Ranking minibinder variants against a bacterial methyltransferase

The target is a bacterial methyltransferase of the TIGR04290 family. Its binding site is built mostly from loops, which present prolines, leucines, aromatic rings and backbone groups among several charged side chains. The binder is a 70-residue minibinder that meets this surface with a helix, several strands and their loops. All structures and binding effects here come from computation, with nothing measured in the lab.

Target sequence: MSTLRTLQSTGNPAGPLTQHIRALGPWFHNVRLPDGSQTAPDHPLGDFPACKWNALAPLLPQDMNGMEVLDIGCNAGFYSIELARRGARVMAVDHDPHYLAQAEWLVRQFGLSRRIALERADVYDLAGMRRQFDVVLFLGVMYHLRHPLLGLELAASVCRDTLVVQSLCMPGPAPGTPLPDPGYQGLPQLTGEGWPRMAFVEGELAGDPSNWWVPNPAALDAMIRSTGFAIAGCPETDSRVCKRTAEADAATSRLHKMLAALRSRPAQGHGIQSTVQ

Starting binder, the first running best: MSLRERRLRRLRRLLRRLNAESTRDGAVVEDVIEDDDGDAVRVAAFRSSGSIYVGLSYLGGIYIFPASRF

Computed backbone of the complex, before any changes:
């Protein structure tokens, strides 16, 4: 009787990987390893983010050989692993060394070290990126940024084809047709239902101090469109699959002009330098 | 009972509490649960614009779902 009901109610089998999983905790991504163990079998959101991946997966190519992917805020690397298993070459970035240590270990367990390159980077470091990607994932990052539109513009600027965005979003109906541009008599609609709005969070949201901006659904879509990307799919209420349009060239040019103006400050020799990886 | 099953039961209890206690827009019932490592899982059931939602916060991630998902 190796598992008494009171002692063993976990979803993980006993085994050598289970102790290593625990040592690398806590885990936000639940990843099922080759031996059947899971990194977060009791995740409070269920099988997370597999449950969100299941809605997204049909909207991405089944065969991604020859395609390049950027996974911004990769966490422990769930999405990077899924896309690399489809044949993609993935650059996975996160600013948190804890998550990158998890991702590095998982990539080795799946034998994907030749397909997934990991880098510690802030989303704003993309300003120095000289590389383009067929698919860019921008999942669960935007609402943690003090400058969410800049983060989104940077993600879009390095995207050749498909941008996938997910963010905490205020509850509400799916956005309809964009509202007409207001004149002075239309200013009251800026506070009205359906207008693109962002909530600034000065302190904590649900006990967490790491959240700065929460869009409503209209604002999420409007900000995406302002980067020259069109909404092509909505796998969940908080997620968008977006396709690049010709308007993205102008949006990227405007971003690059602004970035160039910011970089022209007196030399102090300690700014972040652009590198291509 | 797995932790996942226990959390689902607590969440359904929150939804029943909300339905029994208030139909007003803006009504909220909340709970805080700990995972095995002592990290907080914050859950709420709430009404907004005539619908019921579930909010979850864990390890810096915050998610809102329609209550029908549960």
């Amino acid at each position: 009787m190796s598992t008494l009901r009171t002692l063993q109610s976990t979803g993980n089998p006993a085994g050598p990987l289970t102790q290593h999983i625990r040592a690398l905790g806590p885990w936000f991504h639940n990843v099922r390893l080759p031996d059947g163990s899971q990194t977060a079998p009791d995740h409070p959101l269920g099988d997370f983010p597999a449950c969100k991946w299941n809605a997204l997966a049909p909207l991405l190519p089944q065969d991604m050989n020859g395609m390049e992917v950027l996974d911004i805020g990769c966490n422990a690397g769930f999405y990077s692993i899924e896309l690399a298993r489809r044949g993609a070459r993935v650059m996975a970035v996160d600013h948190d060394p804890h998550y990158l240590a998890q991702a590095e270990w998982l990539v080795r367990q799946f034998g994907l070290s030749r397909r997934i390159a990991l880098e510690r980077a802030d989303v704003y470091d993309l300003a120095g990126m000289r590389r383009q990607f067929d698919v860019v994932l921008f999942l669960g990052v935007m609402y943690h940024l003090r400058h969410p539109l800049l983060g989104l513009e940077l993600a879009a600027s390095v995207c050749r084809d498909t941008l996938v965005v997910q963010s905490l979003c205020m509850p509400g109906p799916a956005p309809g047709t964009p509202l007409p541009d207001p004149g002075y008599q239309g200013l009251p609609q800026l506070t009205g239902e359906g207008w693109p709005r962002m909530a600034f969070v000065e302190g904590e949201l649900a006990g967490d101090p790491s959240n700065w901006w929460v869009p409503n659904p209209a604002a999420l879509d409007a900000m995406i469109r302002s980067t020259g990307f069109a909404i092509a799919g909505c796998p969940e209420t908080d997620s968008r699959v977006c396709k690049r349009t010709a308007e993205a060239d102008a949006a990227t040019s405007r971003l690059h002009k602004m970035l160039a103006a910011l970089r022209s400050r007196p030399a102090q020799g300690h700014g972040i330098q652009s590198t291509v990886q | 009972m797995s932790l996942r099953e226990r959390r689902l039961r607590r969440l359904r209890r929150l939804l029943r509490r909300l339905n029994a206690e208030s139909t007003r827009d803006g009504a909220v019932v909340e709970d805080v649960i700990e995972d095995d490592d002592g990290d907080a899982v914050r859950v709420a059931a709430f009404r907004s614009s005539g619908s019921i939602y579930v909010g979850l916060s864990y390890l810096g991630g915050i998610y809102i779902f329609p209550a029908s998902r549960f």

Q: What does Arg42→Leu do in the binder's second strand?

A: This step is predicted to be strongly deleterious and is dropped. Arg42 rests against target Gly207, whereas the leucine variant cannot be placed reliably on the target. A long, positively charged side chain may suit this stretch of loop better than a branched hydrocarbon.

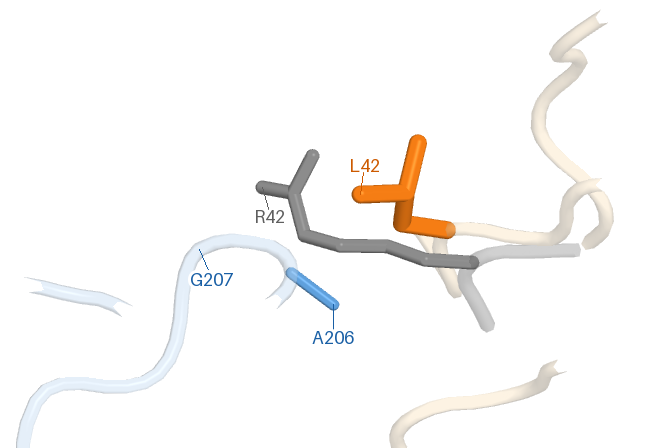
Arg42→Leu beside target Ala206 and Gly207, with the old side chain gray, the new one orange and target residues blue. In every panel, a dashed line is a polar contact in that particular model; only those that persist from model to model count as bonds in the text.

Q: How does Ser48→Ala, on the same strand, fare?

A: Predicted binding is unchanged, so serine stays. Ser48 only grazes target Pro171, and alanine settles against it, apparently adding too little to matter.

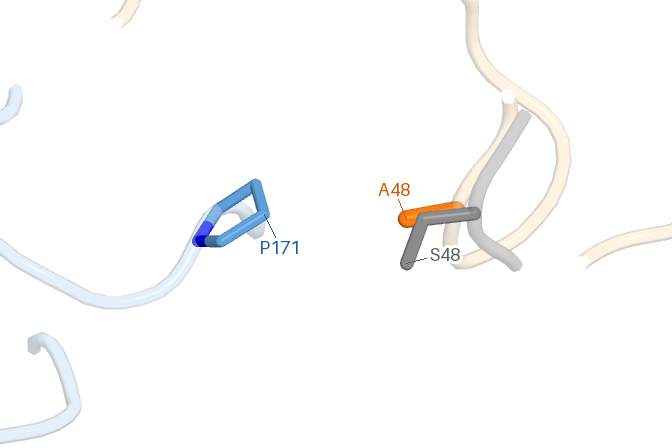
Ser48→Ala beside target Pro171.

Q: What about Tyr58→Phe + Ile64→Met, in the third and fourth strands?

A: The pair is predicted to bind far worse and is discarded. Tyr58 lies against target Phe28, His43 and Pro44, and Ile64 against target Leu168 and Pro171. The variant has no dependable bound structure. Losing the tyrosine hydroxyl or swapping a branched side chain for a flexible one could be responsible, but this step cannot separate them.

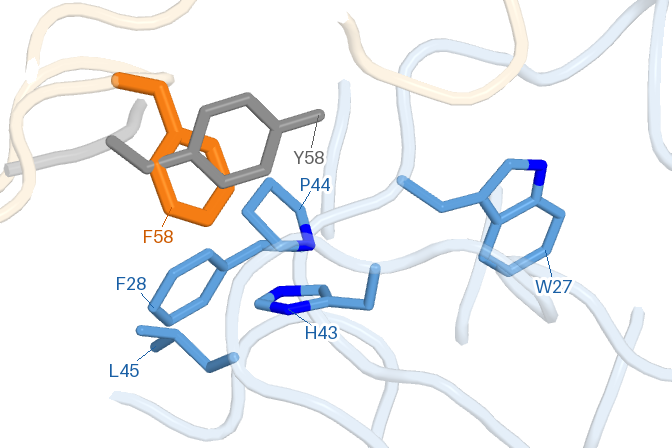
Tyr58→Phe among target Trp27, Phe28, His43, Pro44 and Leu45.

Q: What follows from reversing a charge in the second strand with Asp39→Arg?

A: Predicted binding is greatly improved, and this becomes the running best. Aspartate hardly reaches target Pro26, while arginine packs against it, plausibly because its longer carbon chain suits the proline ring. Elsewhere, binder Ile62 gains contact with target Tyr143, while binder Arg4 and Phe65 lose their packing on target Gly46 and Leu45, respectively.

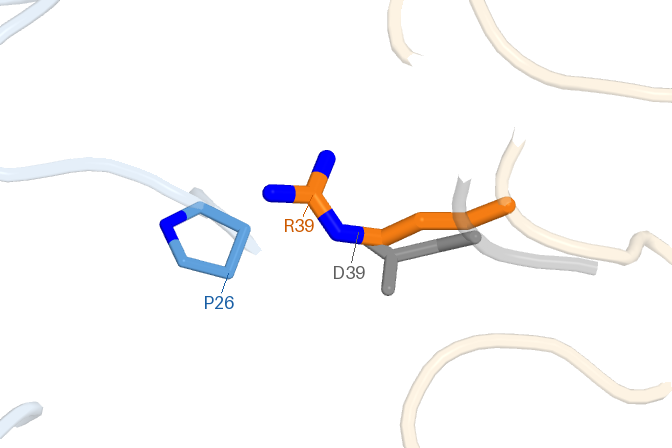
Asp39→Arg beside target Pro26.

Q: How does the fourth strand take Tyr63→Asp?

A: The edit is predicted to impair binding, so tyrosine remains. Its ring contacts target Phe28, Leu45, Phe48 and Lys52. Aspartate forms a salt bridge with that lysine, but gives up the packing and sits near the like charge of target Asp238. The ion pair probably cannot repay those costs.

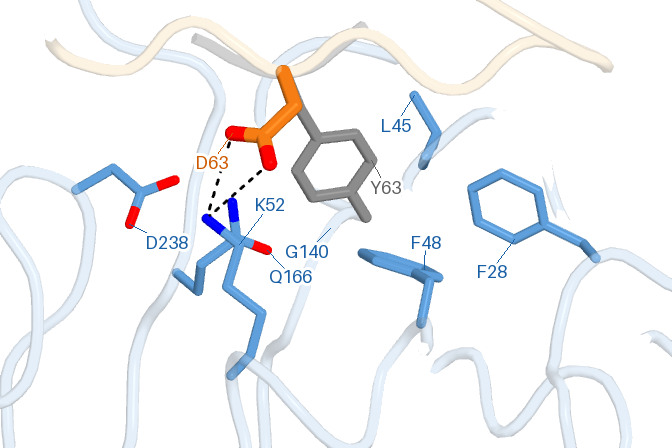
Tyr63→Asp with target Phe28, Leu45, Phe48, Lys52 and Asp238.

Q: What happens with the polar pair Tyr58→Ser + Ile64→Gln?

A: It underperforms by a wide margin in silico and is set aside. No trustworthy arrangement of the complex emerges. Serine removes the ring lying on target Phe28 and Pro44, and glutamine puts an amide where isoleucine meets target Leu168. Either could disrupt nonpolar packing, although the milder pair tried here also fares badly, so exact shape may matter too.

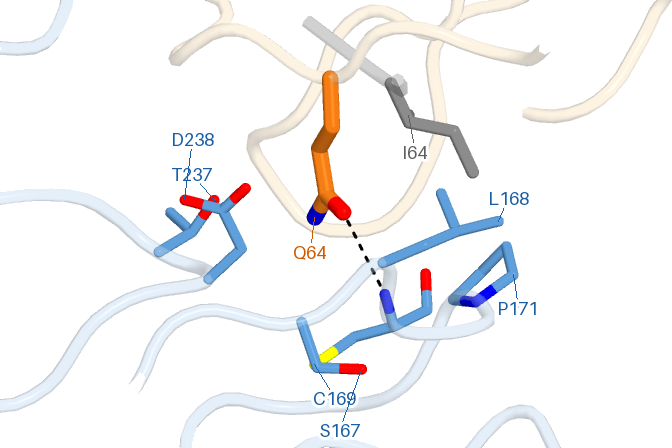
Ile64→Gln near target Leu168, Cys169, Pro171 and Asp238.

Q: Where does Arg7→Phe + Leu56→Val, in the helix and third strand, lead?

A: This variant is predicted to bind better, and both edits are carried forward. Phe7 keeps arginine's contact with target Pro44 but loses its hydrogen bond to the backbone of target Asp42. Val56, like leucine, touches target Leu45. Binder Ser2 now meets target Asp42, binder Leu3 meets target Pro44, and binder Arg4 forms a backbone-to-backbone hydrogen bond with that aspartate. An aromatic ring on proline may seat the helix better, but neither edit can be credited alone.

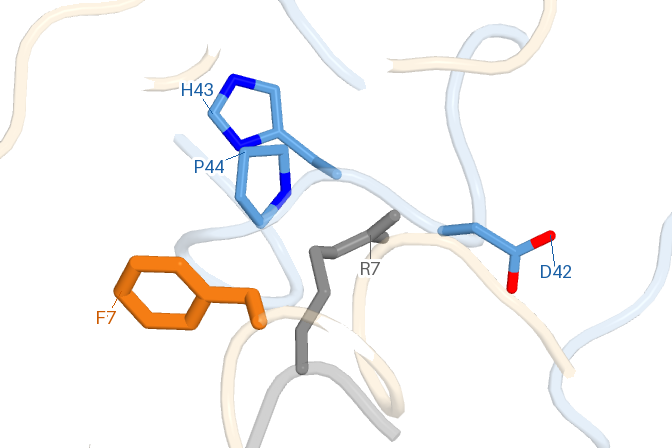
Arg7→Phe beside target Asp42, His43 and Pro44.

Q: What does Gly61→His do in the fourth strand?

A: It is predicted to be beneficial and joins the running best. Glycine makes only glancing contact with target Phe28 and Tyr143. Histidine leans on that phenylalanine and hydrogen-bonds to target Tyr99, suggesting that this spot suits a side chain offering both a packing surface and a polar group.

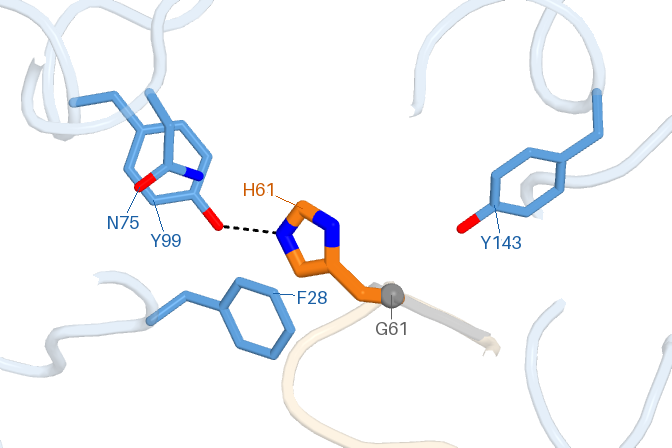
Gly61→His among target Phe28, Asn75, Tyr99 and Tyr143.

Q: How does the bulkier Ser48→Leu compare?

A: The edit is predicted to be neutral and is not kept. Leucine reaches target Pro171 more fully than serine does, but as with alanine, the added contact seems to count for little.

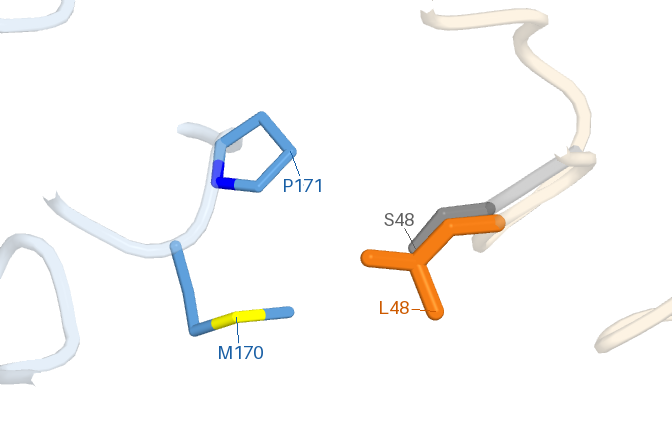
Ser48→Leu beside target Met170 and Pro171.

Q: What about Glu5→Thr in the helix?

A: Predicted binding stays about level, and glutamate is retained. Neither side chain holds a consistent contact with the target, which likely explains the indifference.

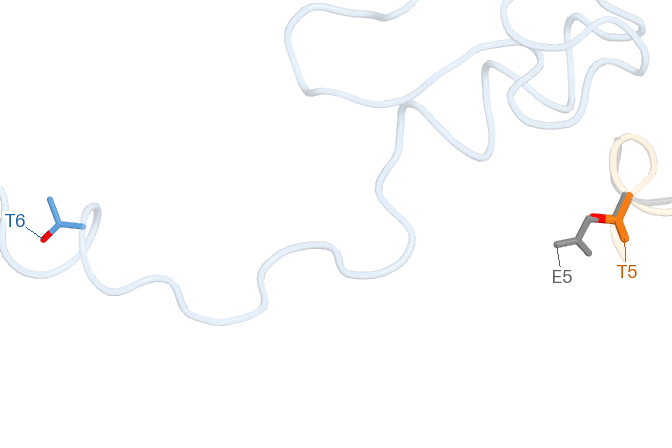
Glu5→Thr with target Thr6.

Q: What comes of moving a side-chain branch with Ile62→Leu, in the fourth strand?

A: The variant performs about equally in silico, so isoleucine stays. Both residues hydrogen-bond through their backbone to target Tyr143 and nestle against it and target Leu168 and Leu205. Leucine trades contact with target Asp208 for Ala206, but the shared nonpolar contacts appear to be what counts.

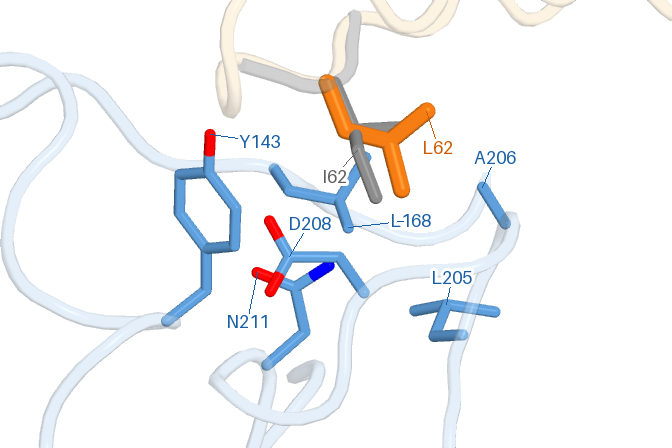
Ile62→Leu among target Tyr143, Leu168, Leu205, Ala206 and Asp208.

Q: How does Arg42→Lys fare in the second strand?

A: It is predicted to bind about as well, and arginine remains. Lysine only brushes target Ala206 and Gly207, where arginine packs on the glycine. Given the earlier leucine result, charge or polarity seems more important here than that packing, though no salt bridge accounts for it.

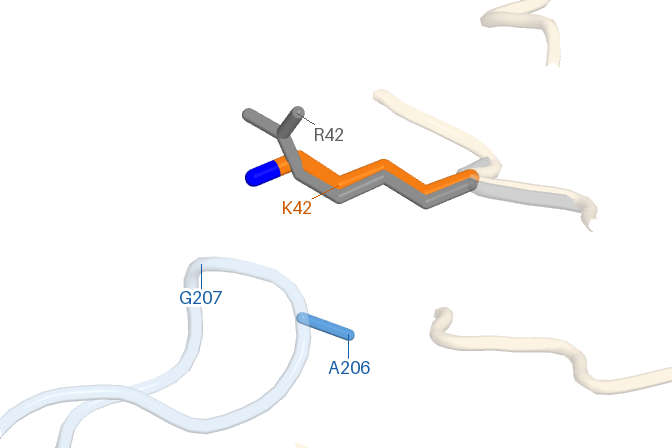
Arg42→Lys beside target Ala206 and Gly207.

Q: What is the effect of His61→Val?

A: Predicted binding is reduced, so histidine stays. Valine still touches target Phe28, but its side chain cannot hydrogen-bond to target Tyr99. This points to the polar contact as a source of histidine's advantage.

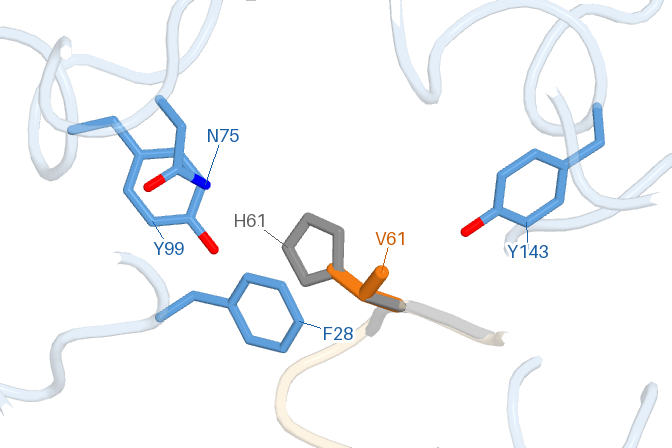
His61→Val among target Phe28, Asn75, Tyr99 and Tyr143.

Q: And Glu5→Arg + His61→Lys?

A: Together they are predicted to be neutral, and neither is adopted. Binder position 5 still has no lasting target contact. Lys61 reproduces both histidine's packing on target Phe28 and its hydrogen bond to target Tyr99, consistent with those roles mattering more than the ring itself.

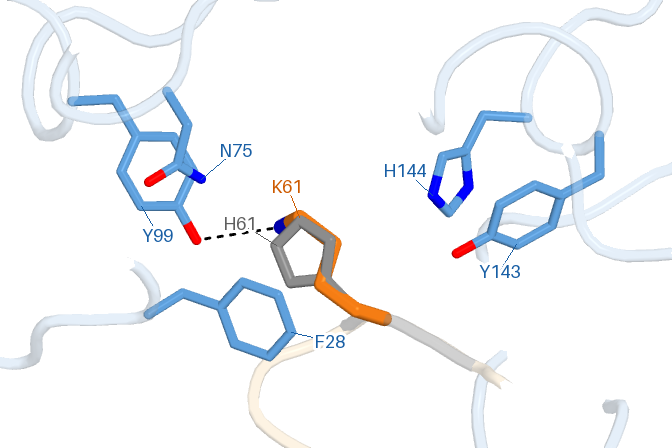
His61→Lys among target Phe28, Asn75, Tyr99, Tyr143 and His144.

Q: What do the loop edits Asp36→Met + Arg69→Lys bring?

A: Predicted binding is essentially unchanged, and the running best stands. Neither residue at binder position 36 engages the target steadily. Lys69 preserves arginine's salt bridge with target Glu236 and avoids its close approach to the positive target Lys52, with no evident gain for the pair.

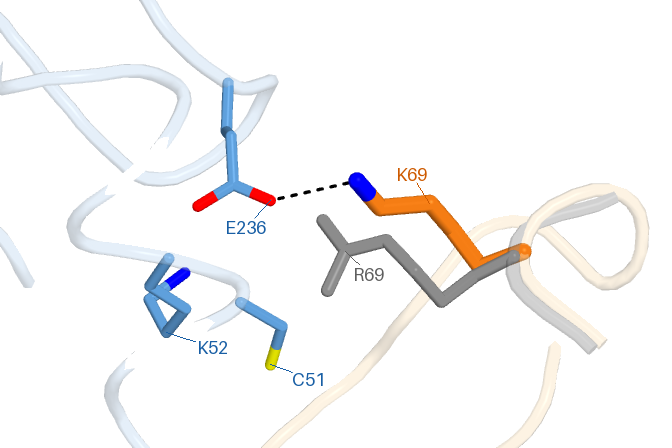
Arg69→Lys near target Cys51, Lys52 and Glu236.

The best design overall carries Arg7→Phe + Asp39→Arg + Leu56→Val + Gly61→His and is predicted to bind far better than the start.

Its sequence: MSLRERFLRRLRRLLRRLNAESTRDGAVVEDVIEDDDGRAVRVAAFRSSGSIYVGVSYLGHIYIFPASRF

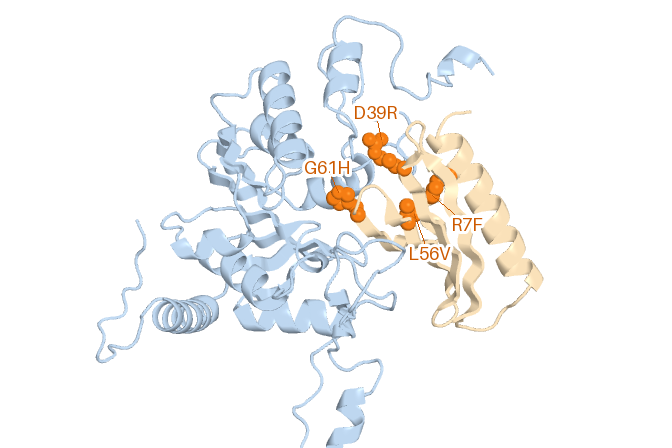
The whole final complex, with the target pale blue, the binder pale orange and side chains that differ from the start as orange spheres.

For this target, the predictions favor a largely nonpolar binder face with well-placed polar groups. Binder Tyr58 and Tyr63 both contact target Phe28, while Ile62 and Ile64 cover target Leu168, with leucine an equal option at 62. The clearest predicted gain comes from arginine at binder position 39, against target Pro26. Position 61 does best with histidine or, apparently, lysine, which touch target Phe28 while hydrogen-bonding to target Tyr99. Phe7 and Val56 are favored as a pair, against target Pro44 and Leu45.

Arginine or lysine serves at binder position 42, and either pairs with target Glu236 from position 69. The edits tried at binder positions 5, 36 and 48 make little predicted difference. The predictions argue against leucine at 42, glycine or valine at 61, aspartate at 39 or 63, and replacing Tyr58 and Ile64 together, even with similar side chains.